The target is a DUF2958 domain-containing protein from Frankiaceae, and the sequence used here may be one domain of it. Its binding site combines a largely nonpolar helical surface with neighbouring strands and loops that carry aromatic, polar and acidic side chains.

Target sequence: MAKIPDAARVALEHRLHTRHTARWPGLRTLTVRYRGDFAYLDATFTDEDDDAEPYPLCRLRYTGRSDLWGFAIYLDSNATYEDSFLPTGQPAGTPEQALDCACGLYLADPTAWIQ

The binder is a nanobody (VHH), numbered sequentially along its chain.

Starting design: QVQLVESGGGLVQAGGSLRLSCAASGNISGWNLVGWYRQTPGSQRELVATIFKNPETDAGNTNYVDSVKGRFTISGDNAKNTVYLQMSSLKPEDTAVYYCNLFLRRRGPRERDRYWGQGTQVTVSS

Computed backbone of the complex, before any changes:
Amino acid sequence: MAKIPDAARVALEHRLHTRHTARWPGLRTLTVRYRGDFAYLDATFTDEDDDAEPYPLCRLRYTGRSDLWGFAIYLDSNATYEDSFLPTGQPAGTPEQALDCACGLYLADPTAWIQ
Amino acid sequence: QVQLVESGGGLVQAGGSLRLSCAASGNISGWNLVGWYRQTPGSQRELVATIFKNPETDAGNTNYVDSVKGRFTISGDNAKNTVYLQMSSLKPEDTAVYYCNLFLRRRGPRERDRYWGQGTQVTVSS
Repeated sequence: MAKIPDAARVALEHRLHTRHTARWPGLRTLTVRYRGDFAYLDATFTDEDDDAEPYPLCRLRYTGRSDLWGFAIYLDSNATYEDSFLPTGQPAGTPEQALDCACGLYLADPTAWIQ
Repeated sequence: QVQLVESGGGLVQAGGSLRLSCAASGNISGWNLVGWYRQTPGSQRELVATIFKNPETDAGNTNYVDSVKGRFTISGDNAKNTVYLQMSSLKPEDTAVYYCNLFLRRRGPRERDRYWGQGTQVTVSS
């Protein structure tokens, strides 16, 4: 079982926090948890209480590249992650594309689907 | 509880047209993203087109993959809880099972669900 390399983790977190600051002011916190070849993005939002528990936003699968990650969205109805397509029509993309898709769905922001 | 039913598939000659329907039963009030996907045997399901709607209008933001742009049109009818895929200039490579998918955000940020239909076969003869 391959683990995500430290360099890929650093690159992912840098790109995600840069995108968070630039595009998603409604996102209060964004944290990344790693297990196997997966990175799990958890978030809190500015329209929630400061003590709200982090929400499981999406899961990324390492593909062997730091710029291309498989995408799964979190589903509340069955508390699972489901592999999904990005607005590009592809099942994998950049950290920014994944964050935009997940935040767009969570915040009901249709402009995340036009980019 | 939401259920999606696709219809309108069938056999058509190349260059022909079909209109697919995706009818939803149940409560779909809220922001929703409806997508059409297609799949051939032995391949992964692929996105075809999406429409992202807010609950106050029939209008929505549409998106298409490059292979269907200019030939396919996605549209909605909120009064009928139905989304359509108008397919024109059909090619043999459009042959697939077509599925609709609904991503629904109800009242709050932590009330999101996704539903799939059972699919409808489209066969485009050469």

Every structure here is a model, and every binding outcome is a prediction drawn from those models, not a measurement. At the start, CDR1 and CDR2 lie against the target's helical surface around A108, P110 and W113. CDR3 reaches across target L105 and Y106 to the acidic E48, D76 and E82, while framework residues meet target F85 and G89. Each variant is compared with its parent, the best design up to that point.

## Variant 1: L33W/F52R

The double mutation L33W/F52R is predicted to diminish binding. In the parent, L33 of CDR1 rests against target L105 and W113, and F52 of CDR2 covers target A108, P110 and W113. The variant cannot be placed reliably, so its contacts are unknown. Extra bulk and a charge could each disturb this nonpolar patch. The starting design remains the parent.

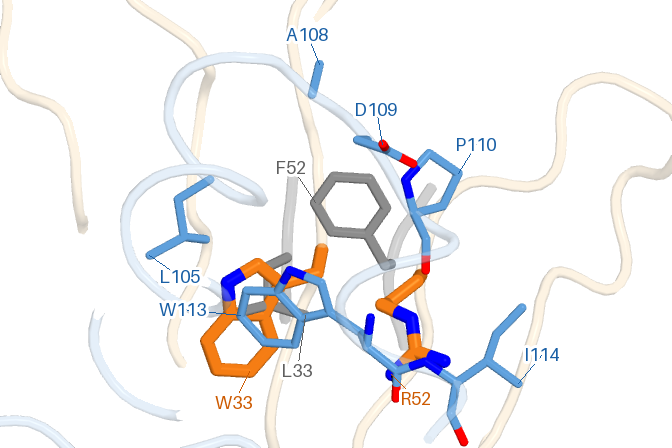
L33W/F52R near target L105, A108, P110 and W113, with old side chains in gray, new ones in orange and target residues in blue. The close-ups each come from a single predicted structure, whose polar contacts are dashed; some don't hold up in repeat predictions, and the text doesn't count them.

## Variant 2: G30D

With G30D in CDR1, computed binding is about the same. Neither glycine nor aspartate holds a steady contact with the target. The pose shifts, however: binder W31 leaves target A108, and binder R105 and R112 lose hydrogen bonds to the backbone of target Y106 and D76, respectively. The contacts do not explain why these losses matter so little. The mutation is not kept.

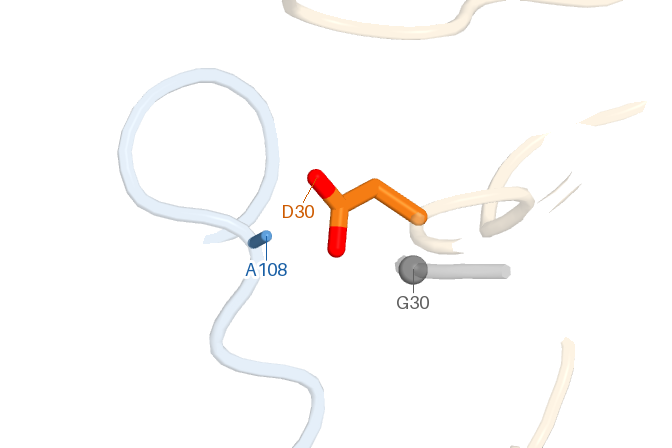
G30D near target A108, with the old binder laid onto the new pose.

## Variant 3: D113G

D113G in CDR3 is predicted to destabilize the complex. The parent's aspartate lies against target S77 and hydrogen-bonds to both its side chain and its backbone. No dependable pose emerges for the variant. Glycine cannot supply those side-chain bonds and also makes the loop more flexible, either of which could account for the result. D113 stays.

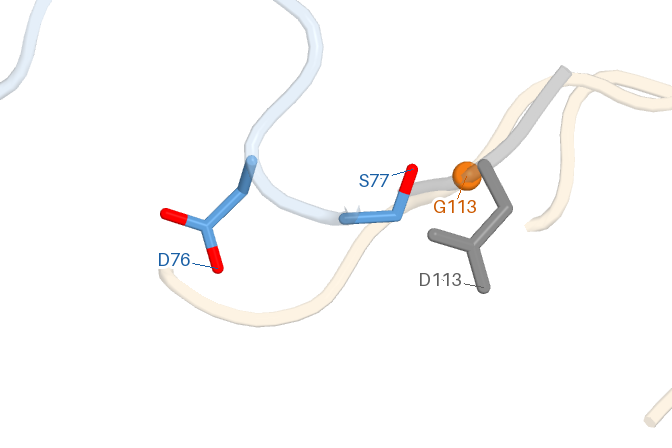
D113G beside target D76 and S77.

## Variant 4: F52N/F103R

The F52N/F103R variant is predicted to bind more weakly. It gives up the CDR2 ring that covers target A108, P110 and W113, along with the CDR3 ring that touches target L75 and L105. Its position on the target is uncertain. Polar replacements probably suit these hydrophobic surfaces poorly, though their separate effects are unknown. The parent is unchanged.

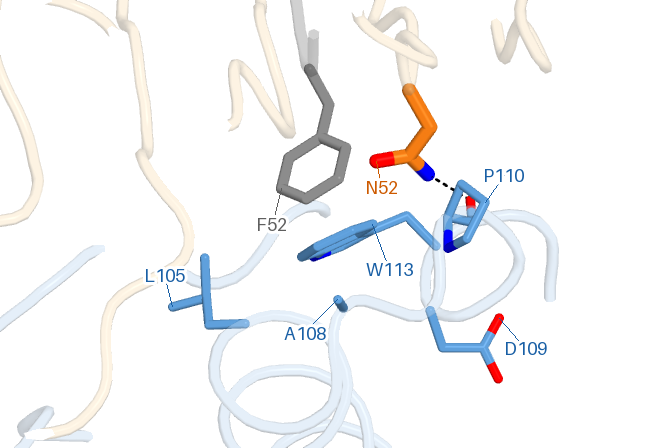
F52N near target A108, P110 and W113.

## Variant 5: R110Y/R112V

R110Y/R112V, both in CDR3, is predicted to boost binding. Binder R110 had formed a salt bridge with target E48 and contacted E53 and Y55. Tyrosine instead lies against target F45, D47, E48 and Y106, with a hydrogen bond to D47.

At binder position 112, valine gives up the salt bridge to target D76 but keeps the backbone-to-backbone hydrogen bond with it, and nestles against target L105 and Y106. Binder E111 also comes up against target D76, despite their like charges. Closer nonpolar packing may outweigh the lost ion pairs, but neither mutation can be credited alone. This variant becomes the parent.

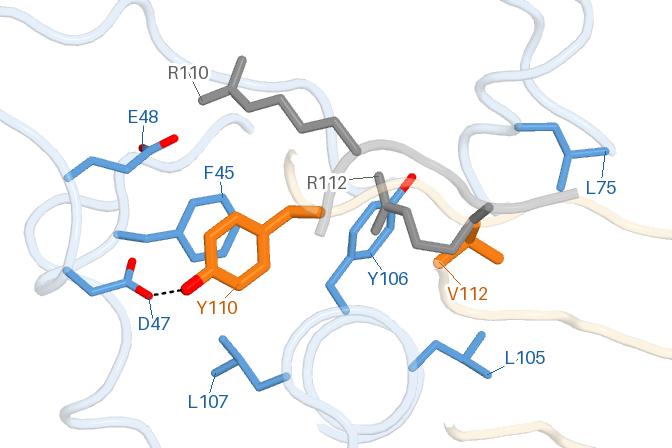
R110Y/R112V among target F45, D47, E48, L105 and Y106.

## Variant 6: L33S/F52N

The modelled interface deteriorates with L33S/F52N. Serine only grazes target L105 and W113, which leucine had contacted fully. Asparagine still meets target P110 and W113 but loses the phenylalanine's reach to G104 and A108. A new contact between binder W31 and target L105 does not make up the difference. The smaller, polar side chains appear to leave the helical patch poorly covered, and both are discarded.

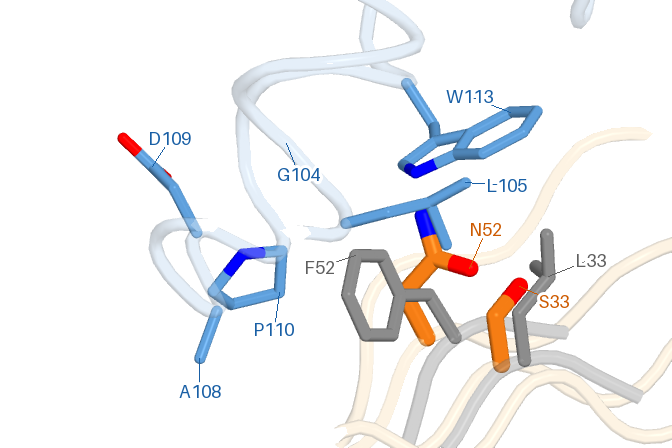
L33S/F52N facing target L105, A108, P110 and W113.

## Variant 7: R105N

R105N in CDR3 leaves computed binding essentially level. Arginine hydrogen-bonds to the backbone of target Y106 and leans on Y106 and A108. Asparagine loses that packing but bonds to the backbone of both target L105 and Y106. The exchange looks even, suggesting that the positive charge is dispensable here. The parent keeps R105.

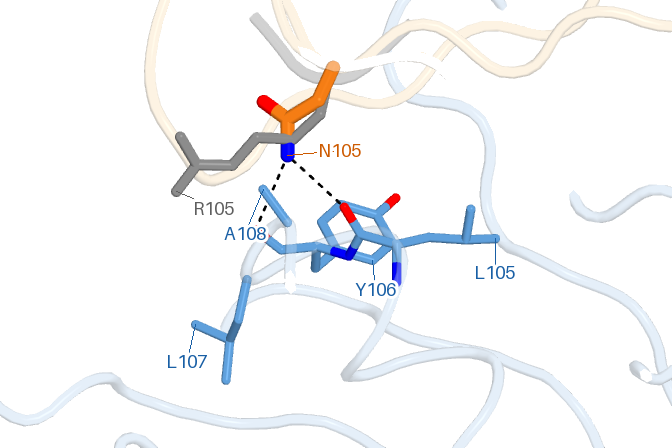
R105N beside target L105, Y106 and A108.

## Variant 8: F52Q/R105Y

Computed binding goes down with F52Q/R105Y. Of target G104, A108, P110 and W113, all touched by the phenylalanine, glutamine retains only P110. Tyrosine at binder position 105 trades the hydrogen bond to target Y106 for packing against target L105 and A108. The shrunken CDR2 contact is a plausible cause, in line with the other F52 variants, but the tyrosine's share is unresolved. Neither mutation is carried forward.

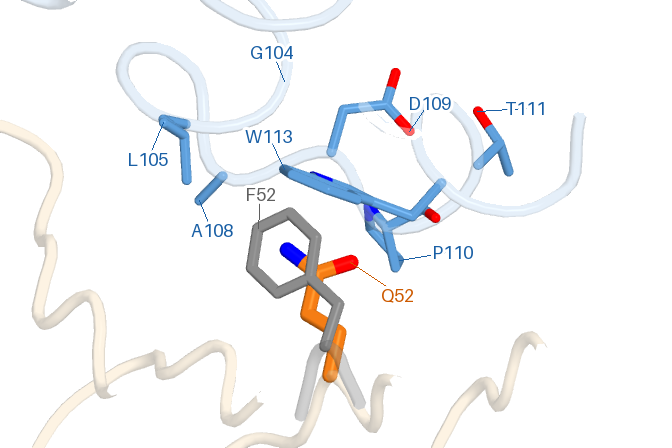
F52Q near target G104, A108, P110 and W113.

## Variant 9: P109L

P109L in CDR3 is predicted to have little effect on binding. In the current parent the proline merely brushes target Y55, and leucine finds no lasting partner. Binder R105 also slips away from target A108. Position 109 seems too peripheral for a larger hydrophobic side chain to help, and the proline is retained.

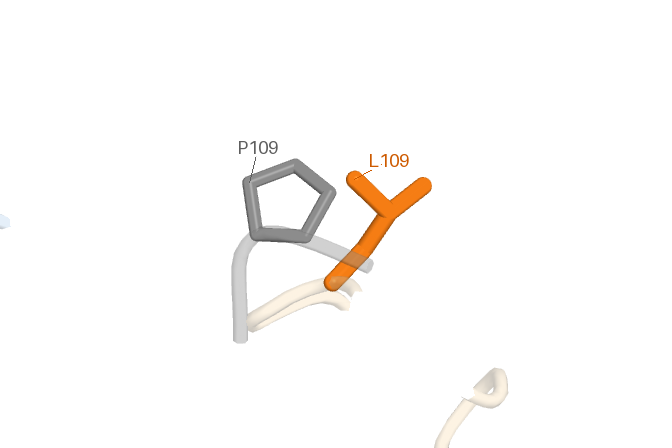
P109L, with no target residue close enough to be drawn.

## Variant 10: R107L

R107L in CDR3 is predicted to stabilize the complex. Neither arginine nor leucine makes a consistent contact with the target, and the only change elsewhere is that binder R105 loses touch with target A108. The contacts therefore do not explain the gain, which might come indirectly from the loop's shape or charge. The variant becomes the parent.

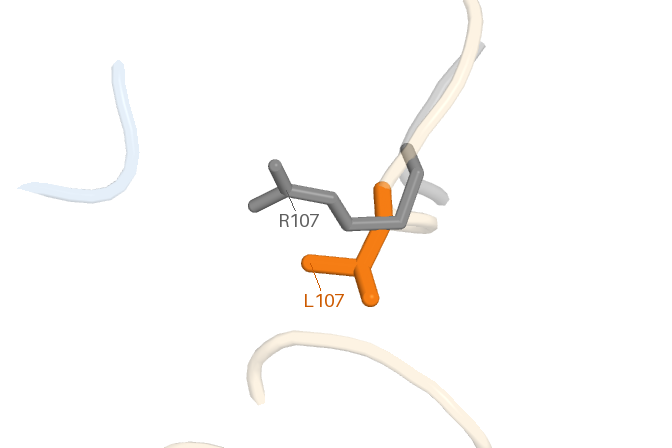
R107L, with no target residue near enough to be shown.

## Variant 11: Y110R/E111K

The CDR3 pair Y110R/E111K is predicted to bind about as tightly as the parent. Arginine keeps the tyrosine's contacts with target F45 and Y106 but loses target L107. It forms salt bridges with target D47 and E48 and a hydrogen bond to the Y106 backbone. Lysine turns the like-charge encounter with target D76 into a salt bridge.

Better charge pairing thus brings no net predicted gain, perhaps because charged groups must shed bound water to meet. The parent stands.

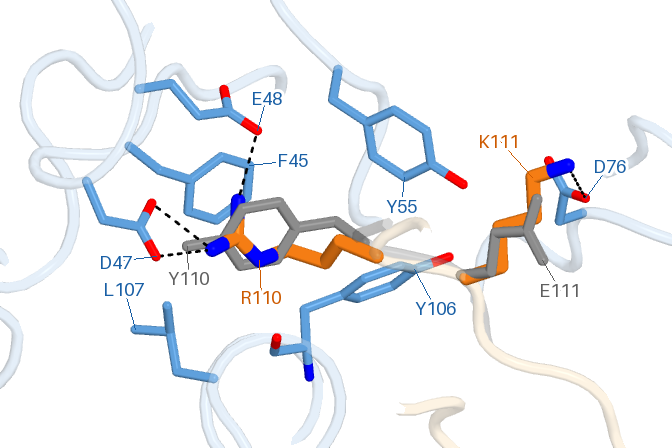
Y110R/E111K near target F45, D47, E48, D76 and Y106.

## Variant 12: R105I/Y110R

With R105I/Y110R, the modelled interface improves greatly. Isoleucine replaces the contacts between binder R105 and target Y106 with nonpolar packing against target L105 and A108, and binder L107 now reaches A108 too. R110 again lies against target F45 and Y106, pairs with D47 and E48, and bonds to the Y106 backbone, a role that binder R105 has just vacated.

Since Y110R made little difference alongside E111K, the isoleucine or its combination with R110 is the likelier source of the gain, although R105I is never tested alone. Both mutations pass into the new parent.

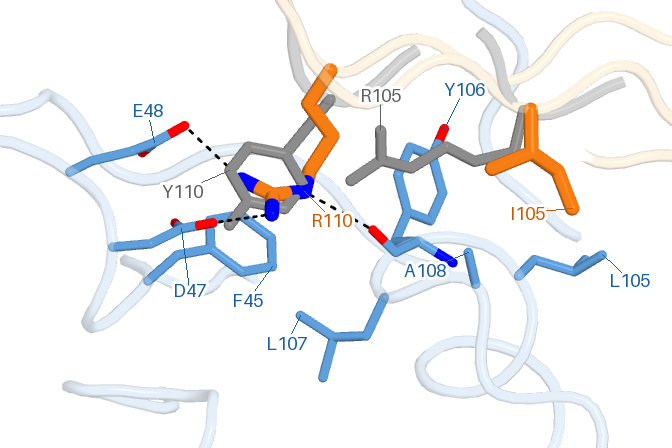
R105I/Y110R against target F45, D47, E48, L105, Y106 and A108.

## Variant 13: W31Y

Computed binding goes up with W31Y in CDR1. Tryptophan touches target A108 and P110, whereas tyrosine touches only A108. Meanwhile, binder framework residue N63 regains the hydrogen bond to the backbone of target W113 that it made in the starting design. The smaller ring may let the nanobody settle more comfortably on the helical surface. Y31 is carried forward.

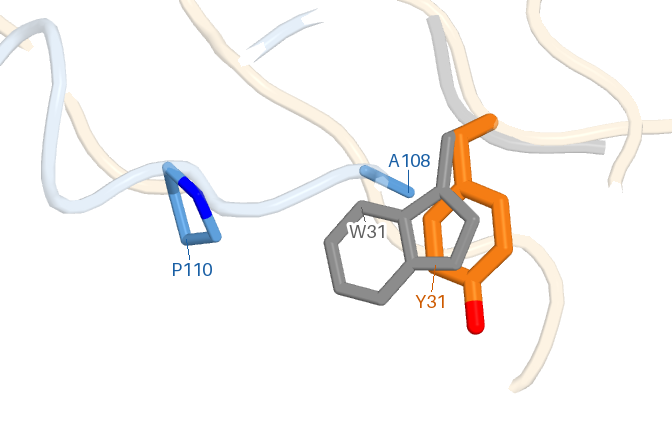
W31Y beside target A108 and P110.

## Variant 14: R106V/E111K

R106V/E111K in CDR3 leaves the predicted stability of the complex much as it was. Binder position 106 has no persistent target contact as either arginine or valine. Lysine at 111 rests against target D76 as glutamate does, this time without a salt bridge. Both positions appear tolerant of these changes, and the parent is kept.

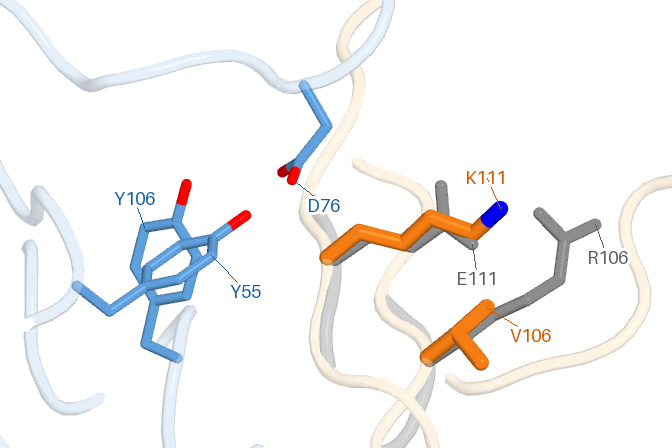
R106V/E111K near target Y55, D76 and Y106.

## Variant 15: F52V/E111Y

The F52V/E111Y variant is predicted to bind far more weakly. Phenylalanine spans target A108, D109, P110 and W113, but valine reaches only P110. Tyrosine at binder position 111 preserves the contact with target D76. Elsewhere, the backbone of binder R110 gains a hydrogen bond to target Y55, while binder D113 loses its bond to the target S77 backbone.

Valine is nonpolar, so the lost coverage suggests that position 52 needs size as well as hydrophobicity. A cost from E111Y cannot be excluded. Both mutations are dropped.

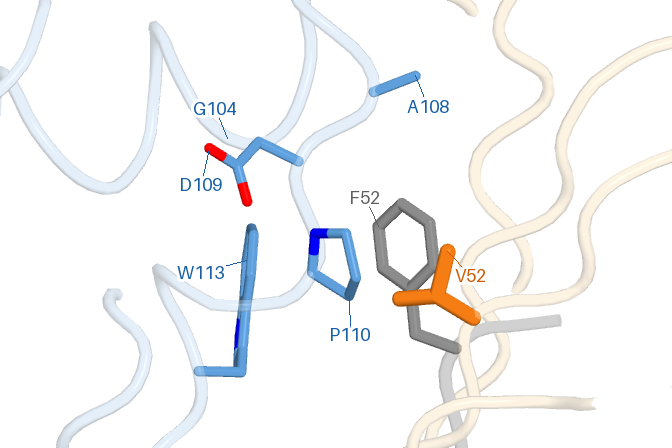
F52V facing target A108, D109, P110 and W113.

## Variant 16: V112P

V112P in CDR3 is predicted to destabilize the complex severely. Valine hydrogen-bonds through its backbone to target D76 and fits against target L105 and Y106. Proline keeps only the Y106 contact. The losses spread: binder R110 loses its salt bridge to target E48, binder D113 its bond to the target S77 backbone, and binder F52 its contact with target D109. Binder R114 gains some packing against target E82.

Proline lacks a backbone NH and restricts the chain's geometry, so it probably breaks a main-chain pairing that both arginine and valine support. V112 remains.

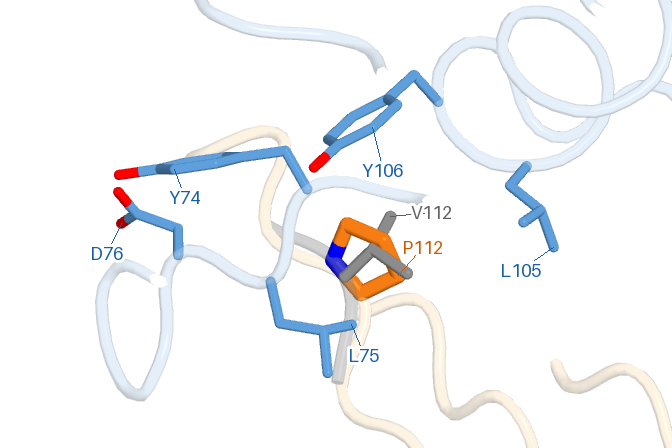
V112P near target D76, L105 and Y106.

## Variant 17: L33I/F103P

Computed binding falls sharply with L33I/F103P. In the parent, L33 of CDR1 contacts target W113, and F103 of CDR3 contacts target I73 and L105. The variant yields no trustworthy pose. Proline removes an aromatic ring and may distort the base of CDR3, making it the more drastic change chemically, but the isoleucine could also contribute. Neither is adopted.

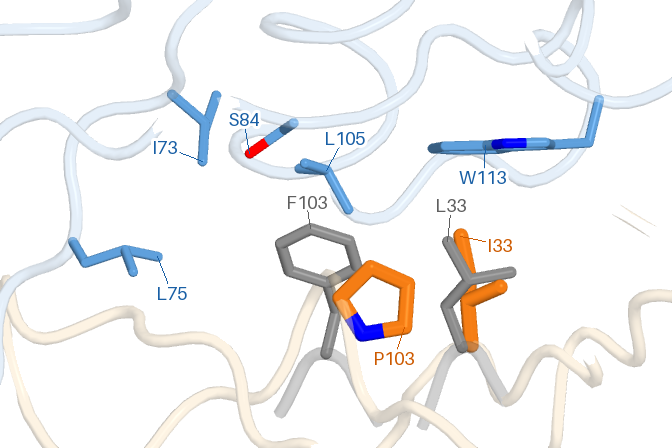
L33I/F103P near target I73, L105 and W113, with the variant laid onto the earlier design's pose.

## The final design

The best design overall is variant 13, which carries W31Y/R105I/R107L/R112V relative to the start, with position 110 back to its original arginine. It is predicted to bind far more tightly than the starting design, and its interface is modelled with confidence.

Final design: QVQLVESGGGLVQAGGSLRLSCAASGNISGYNLVGWYRQTPGSQRELVATIFKNPETDAGNTNYVDSVKGRFTISGDNAKNTVYLQMSSLKPEDTAVYYCNLFLIRLGPREVDRYWGQGTQVTVSS

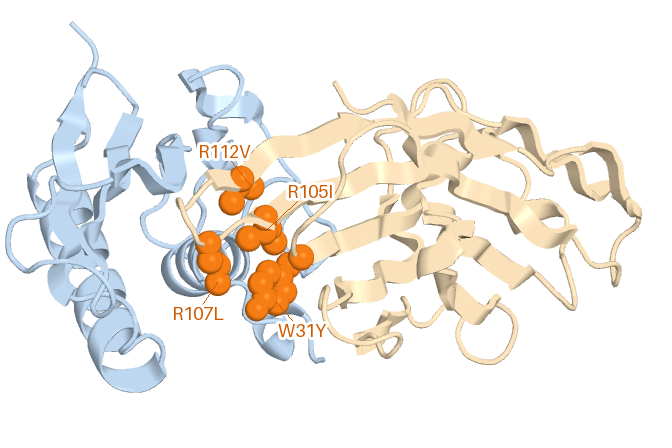
The whole final complex, with the target in pale blue, the binder in pale orange and the side chains that differ from the start as orange spheres.

## What this target wants from a binder

The predictions favor close nonpolar coverage of target L105, A108, P110 and W113. Binder F52 supplies a broad aromatic ring, supported by L33 and F103. Every variant that replaces any of these fares worse, although always with two mutations at once. Around target L105 and A108, the models favor branched aliphatic side chains, as in binder I105 and V112, and tyrosine over tryptophan at binder position 31. Leucine is also preferred to arginine at binder position 107, for less clear reasons.

The polar part of the site is served by well-placed hydrogen bonds. The predictions favor a backbone at binder position 112 that can pair with target D76, and an aspartate at 113 to engage target S77. Binder R110 complements target D47 and E48, and binder R114 pairs with target E82. Framework residues Y37, R45 and W116 surround target F85, though neither they nor R114 are tested by mutation.

The changes to avoid, on these predictions, are small or polar side chains on the hydrophobic patch, glycine at binder position 113, and proline at 112 and probably 103. The substitutions tried at binder positions 30, 106 and 109 offer little, as does adding a positive charge at 111 merely to match the target's acidity.